Target, an HTH cro/C1-type domain-containing protein: MLSIALKSPNELLRDVANRAKARRLSQNLTQEGLAARADVSLGTLKLFEKEGKASFATIVRIAFALDAVSEFESLFPPFTYIHIEDVANPSVRQRGRRK

Starting antibody Fv: VH: QVQLVQSGAEVKKPGSSVKVSCKASGYTFKDYGIHWVRQAPGQGLEWMGEIFPEHGDTDYNQRFKGRVTITADESTSTAYMELSSLRSEDTAVYYCARDTGLQGNYLDIWGQGTLVTVSS VL: DIVMTQTPLSLSVTPGQPASISCRSSQSLTVYGIITFLHWYLQKPGQSPQLLIYEGSNRASGVPDRFSGSGSGTDFTLKISRVEAEDVGVYYCMQDKEDPYTFGQGTKLEIK

The site covered a helical stretch of the target around R14–L25, the region of T30 and Q31, and another largely helical stretch from S41 to K53. It mixed basic residues (R14, K21, K46, K50) with nonpolar ones (A22, L42, L47) and the acidic E51. In the starting model, CDR-L1 lay against target N18–A22, while the VH loops gathered mainly around S41–K50.

Binder residues are prefixed VH or VL and numbered sequentially along each chain; residues without a prefix belong to the target. All structures and binding effects described here came from computation, not from measurement. Each variant was built on and compared with the current lead, initially the starting design.

## VH H55→Y

The binder bearing VH H55→Y was predicted to stick to the target far less well than the current lead. In CDR-H2, the histidine had hydrogen-bonded to target T44 and rested against T44 and L47. The variant could not be placed reliably, so a poor fit of the larger ring remained only an inference.

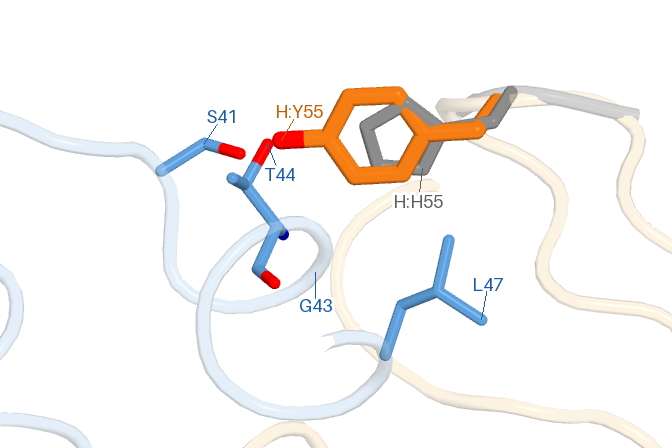
VH H55→Y laid onto the earlier design's pose near target S41, G43, T44 and L47, with the old side chain gray, the new one orange and target residues blue. Here and below, any dashes link polar atoms that lie close in one sampled model; the text counts only contacts that most of the models share.

## VH F52→P

VH F52→P was expected to leave the binder less able to bind. The CDR-H2 phenylalanine had lain across target K46, L47 and K50. No dependable model of the new complex emerged, but proline probably removed much of that packing surface and may have distorted the loop.

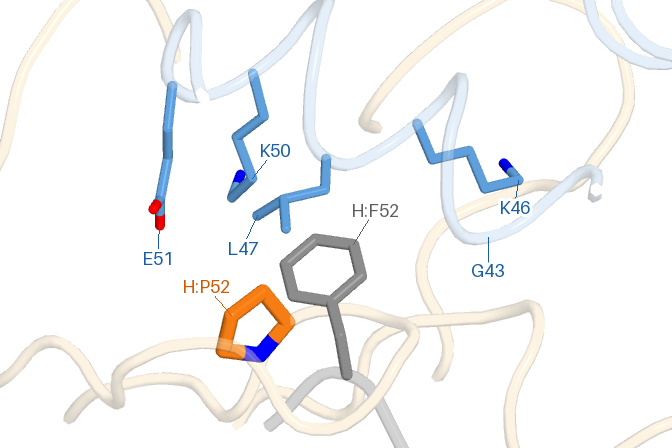
VH F52→P with target G43, K46, L47, K50 and E51.

## VL V31→N

The prediction for VL V31→N was a large reduction in affinity. This CDR-L1 valine had only grazed target N18, and the variant's binding position was uncertain. So slight a contact did not explain the loss, although the valine may have helped shape its loop.

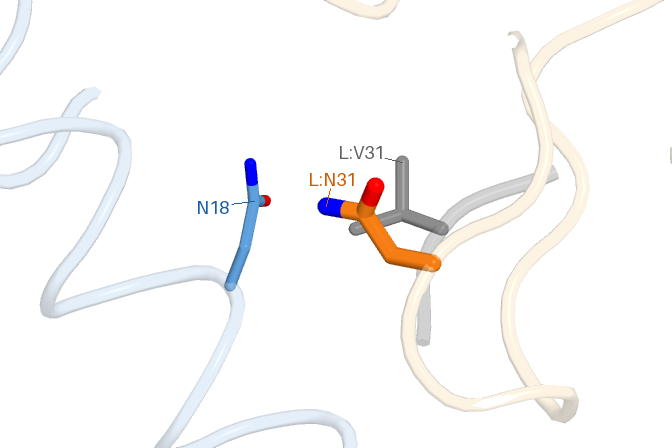
VL V31→N beside target N18.

## VH E50→W

VH E50→W lowered the computed affinity. The CDR-H2 glutamate had packed against target K50 and formed a salt bridge with it, despite the like charge of nearby E51. Tryptophan gave no trustworthy binding geometry; its bulk, the lost charge or both may have been responsible.

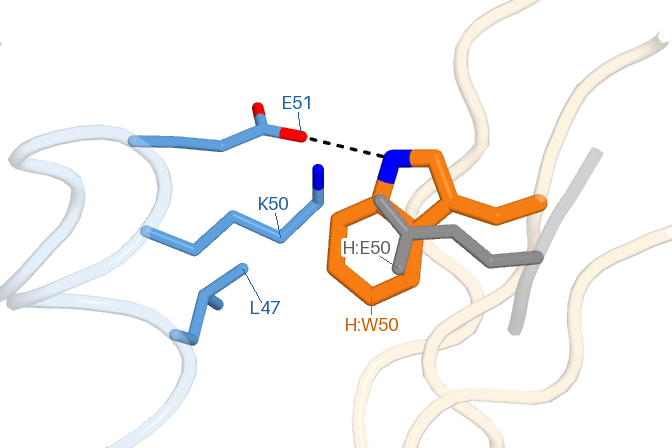
VH E50→W with target L47, K50 and E51.

## VH T100→G

Next to the current lead, the VH T100→G variant was predicted to bind far better, and it became the new lead. The CDR-H3 threonine had made a backbone hydrogen bond to target K46, which the glycine only brushed.

The gains lay elsewhere. The VH Q103 backbone now hydrogen-bonded to target R24, VH N105 bonded to the K46 backbone, and VH D57 met K53, although VH E50 lost its salt bridge to K50. Glycine permits backbone angles that threonine resists, which plausibly let the loop settle into a better fit.

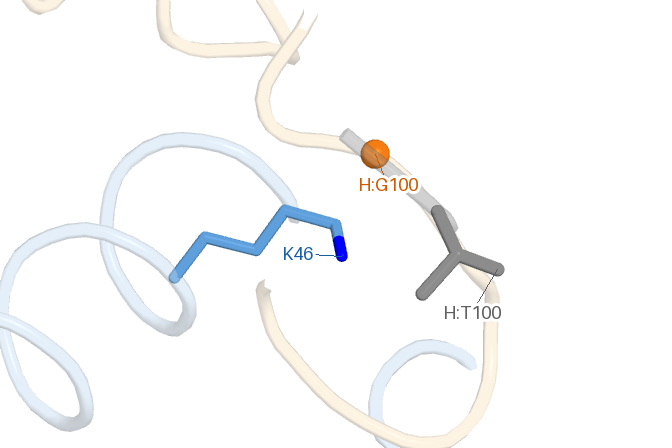
VH T100→G beside target K46.

## VH G104→L

With VH G104→L, the modelled binder held the target less well than the current lead. The glycine's backbone hydrogen bond to target K46 gave way to marginal contact with Q31 and K46. Hydrogen bonds from VH L102 to Q31, VH Q103 to R24 and VH N105 to K46 also disappeared, suggesting that the added side chain displaced much of CDR-H3.

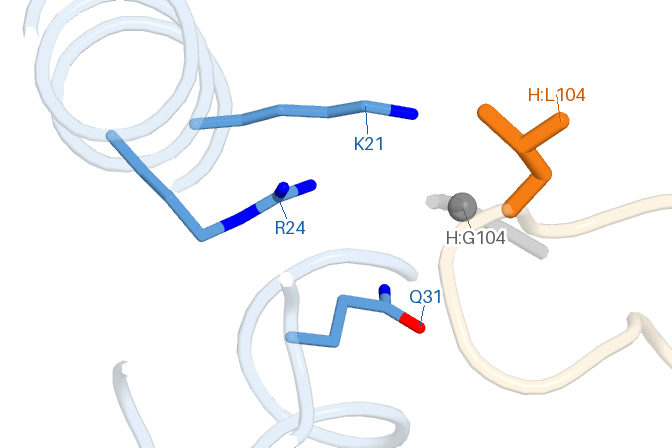
VH G104→L with target K21, R24 and Q31.

## VL Y32→F

VL Y32→F was expected to leave the binder about as able to bind, and it was not retained. Either ring in this CDR-L1 position lay against target N18, R19 and A22, so the tyrosine hydroxyl appeared to contribute little.

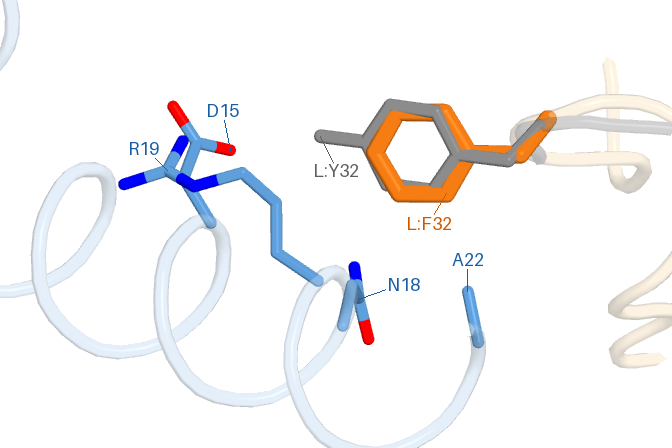
VL Y32→F with target D15, N18, R19 and A22.

## VL I34→L

VL I34→L was computed to be roughly affinity-neutral, and the lead stayed as it was. The CDR-L1 isoleucine had reached target A22, L25 and S26, whereas leucine kept only A22. The contacts with L25 and S26 therefore seemed dispensable.

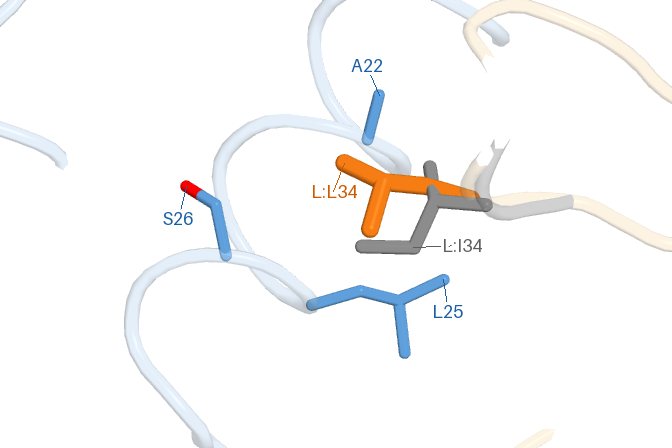
VL I34→L with target A22, L25 and S26.

## VH L102→D

VH L102→D raised the predicted affinity and was carried forward. This CDR-H3 position kept its main-chain hydrogen bond with the backbone of target Q31, and the VH N105 backbone gained a bond to K50. The aspartate formed no salt bridge of its own. It may have suited the generally basic site better than leucine, or favored a small adjustment of the loop.

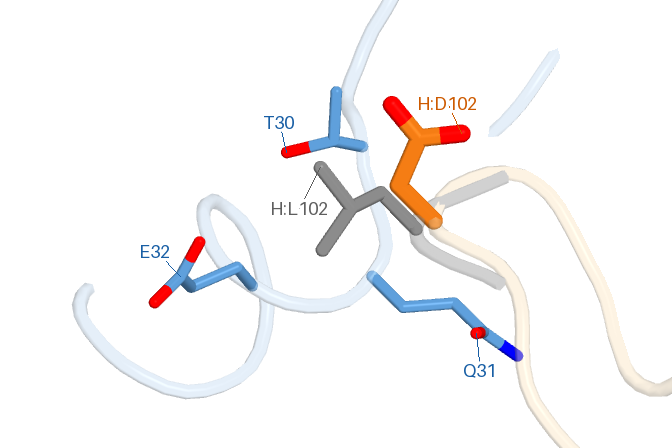
VH L102→D with target T30, Q31 and E32.

## VL D99→N

Compared with the current lead, the VL D99→N variant bound about equally well in the model and was set aside. The CDR-L3 aspartate had formed a salt bridge with target R14, while asparagine made no persistent contact. A bridge between VH D59 and target K53 was also lost, suggesting that neither ion pair was essential.

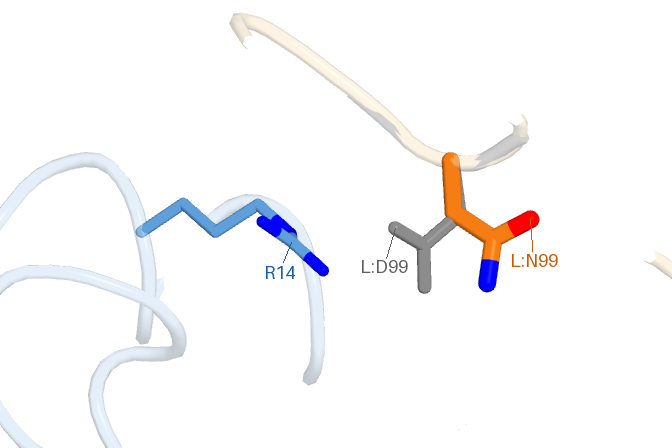
VL D99→N beside target R14.

## VH Y32→F

The binder carrying VH Y32→F was predicted to hold the target about as well as the current lead, which remained in place. Both residues leaned on target K46 from CDR-H1, a contact that apparently did not need the hydroxyl.

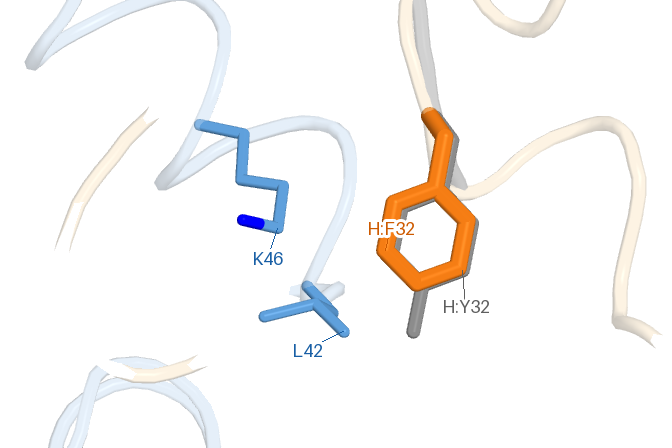
VH Y32→F with target L42 and K46.

## VH H35→A

VH H35→A was expected to leave the binder better able to bind, and the mutation joined the lead. The CDR-H1 histidine had scarcely reached target K50, and alanine had no lasting contact with the target. The salt bridge from VH D59 to K53 and the backbone bond from VH N105 to K50 were lost. These changes did not explain the gain; relief of crowding beneath the binding loops was one possibility.

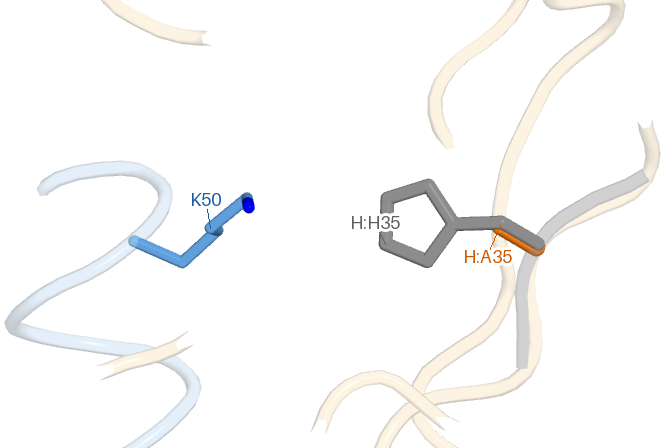
VH H35→A beside target K50.

## VL Y32→E

The prediction classed VL Y32→E as roughly affinity-neutral, and it was not adopted. Glutamate covered target N18, R19 and A22 as tyrosine had, without forming a salt bridge to R19, and VL V31 gained packing against N18. Together with the phenylalanine variant, this suggested that the position needed neither a hydroxyl nor a ring.

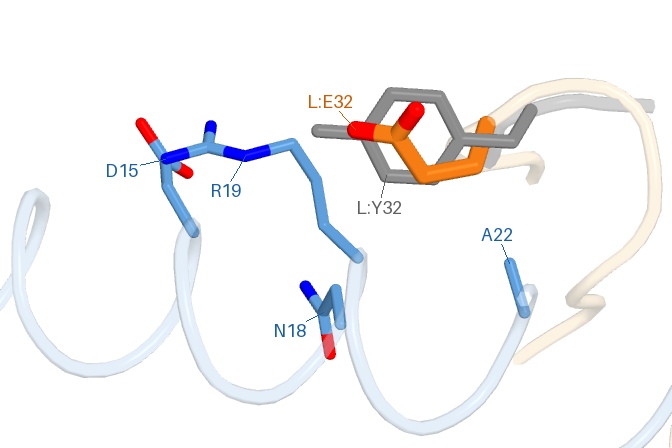
VL Y32→E with target D15, N18, R19 and A22.

## VH D57→H

VH D57→H left the computed affinity about unchanged and was not kept. The CDR-H2 aspartate had contacted target L47 and formed a salt bridge with K53, but lay near the acidic E51. Histidine packed against L47, E51 and K53, possibly trading lost attraction for reduced repulsion. Elsewhere, the VH G100 backbone bonded to K46, VL D99 approached the like-charged E51, and VL I34 lost its packing with A22.

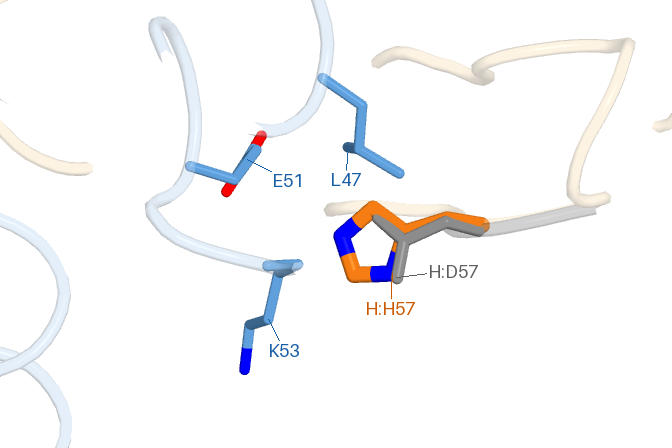
VH D57→H with target L47, E51 and K53.

## VH D31→S

Next to the current lead, the VH D31→S variant was predicted to bind about equally well, so aspartate stayed. Serine preserved the contact between CDR-H1 and target L42, a nonpolar partner with little apparent use for a charge.

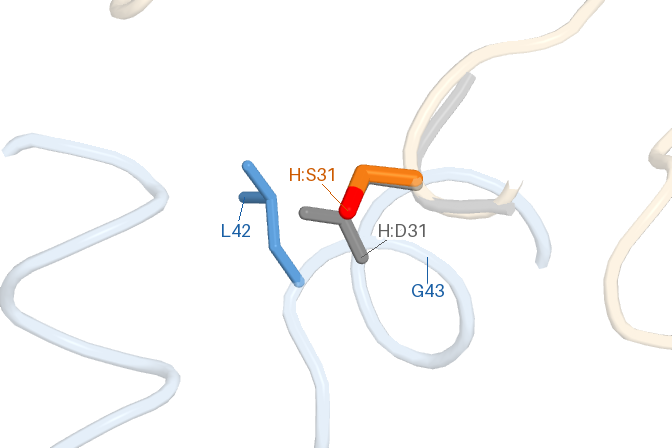
VH D31→S with target L42 and G43.

## VL E98→A

The binder bearing VL E98→A was modelled as sticking about as well as the current lead and did not replace it. The CDR-L3 glutamate had only skimmed target R14, and alanine made no consistent contact, as would fit a peripheral position.

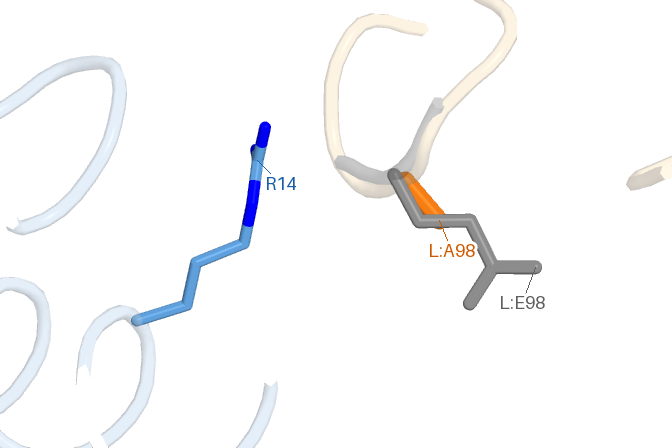
VL E98→A beside target R14.

## VH F52→Y

VH F52→Y was expected to leave binding much the same, and phenylalanine was retained. Tyrosine maintained the packing against target K46, L47 and K50, though not against E51. The contrast with proline suggested that a broad ring surface was what mattered here.

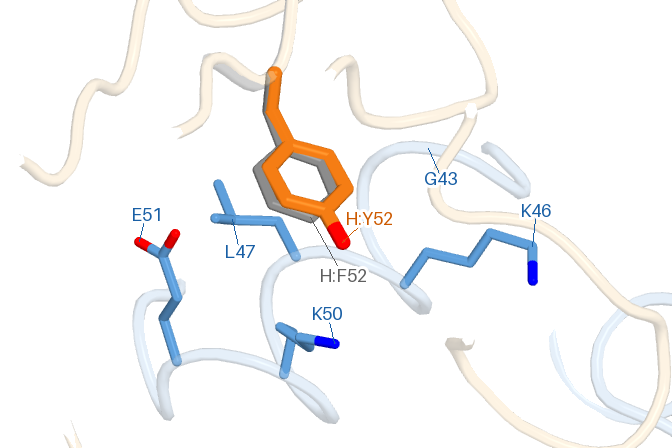
VH F52→Y with target G43, K46, L47, K50 and E51.

## VL Y101→E

VL Y101→E was predicted to be about neutral for affinity and was not taken forward. The CDR-L3 tyrosine had rested on target K50, and glutamate formed a salt bridge with it instead. Bridges from VH E50 to K50 and from VH D59 to K53 returned, while VH D99 lost its packing against K50. The added ion pairs may only have offset the lost packing and the cost of removing water from charged groups.

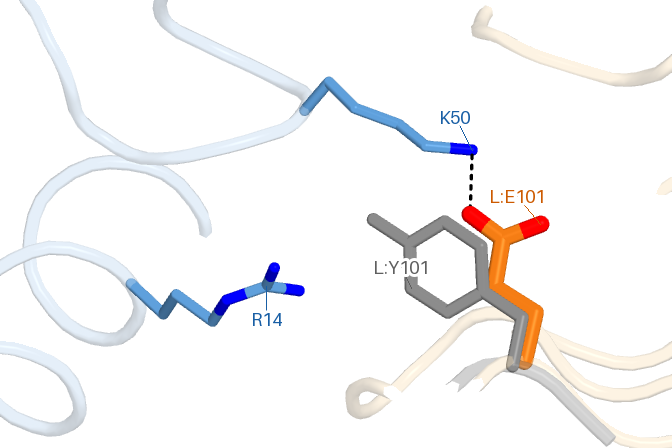
VL Y101→E with target R14 and K50.

## The resulting design

Best design overall: VH: QVQLVQSGAEVKKPGSSVKVSCKASGYTFKDYGIAWVRQAPGQGLEWMGEIFPEHGDTDYNQRFKGRVTITADESTSTAYMELSSLRSEDTAVYYCARDGGDQGNYLDIWGQGTLVTVSS VL: DIVMTQTPLSLSVTPGQPASISCRSSQSLTVYGIITFLHWYLQKPGQSPQLLIYEGSNRASGVPDRFSGSGSGTDFTLKISRVEAEDVGVYYCMQDKEDPYTFGQGTKLEIK

This design carried VH H35→A/T100→G/L102→D. It was predicted to bind far better than the starting Fv, and its interface was modelled with confidence.

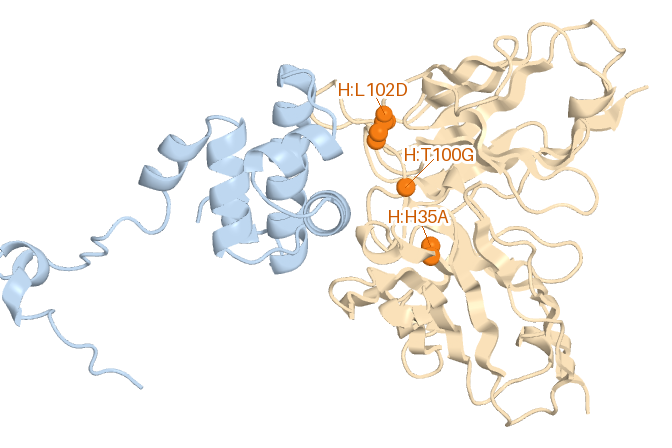
The whole final complex, with the target pale blue, the binder pale orange and the side chains changed by VH H35→A/T100→G/L102→D as orange spheres.

## What the target wanted from a binder

The predictions favored a CDR-H3 able to hydrogen-bond to target R24, Q31 and K46, largely through the backbone of VH G101–G104 and the side chain of VH N105. Glycine was preferred to threonine at VH 100 and to leucine at VH 104, aspartate to leucine at VH 102, and, in CDR-H1, alanine to histidine at VH 35. None of the retained mutations added a side-chain contact of its own, so their benefit was probably indirect.

In CDR-H2, the models favored an aromatic ring at VH 52 over target K46, L47 and K50, and histidine at VH 55 to bond with T44. CDR-L1 covered the N18–A22 surface through VL Y32, I34, I35 and F37, accepting phenylalanine or glutamate at VL 32 and leucine at VL 34.

Acidic residues complemented the basic site: VH D99 and VL D96 paired with target K50, VL E55 with K21, VH D57 with K53, and VH D59 and VL D99 with R14. Most were never varied, but removing a salt bridge at VL 99 or VH 57, or adding one at VL 101, made little predicted difference. The changes to avoid, according to the predictions, were tryptophan at VH 50, proline at VH 52, leucine at VH 104 and, above all, tyrosine at VH 55 and asparagine in place of valine at VL 31.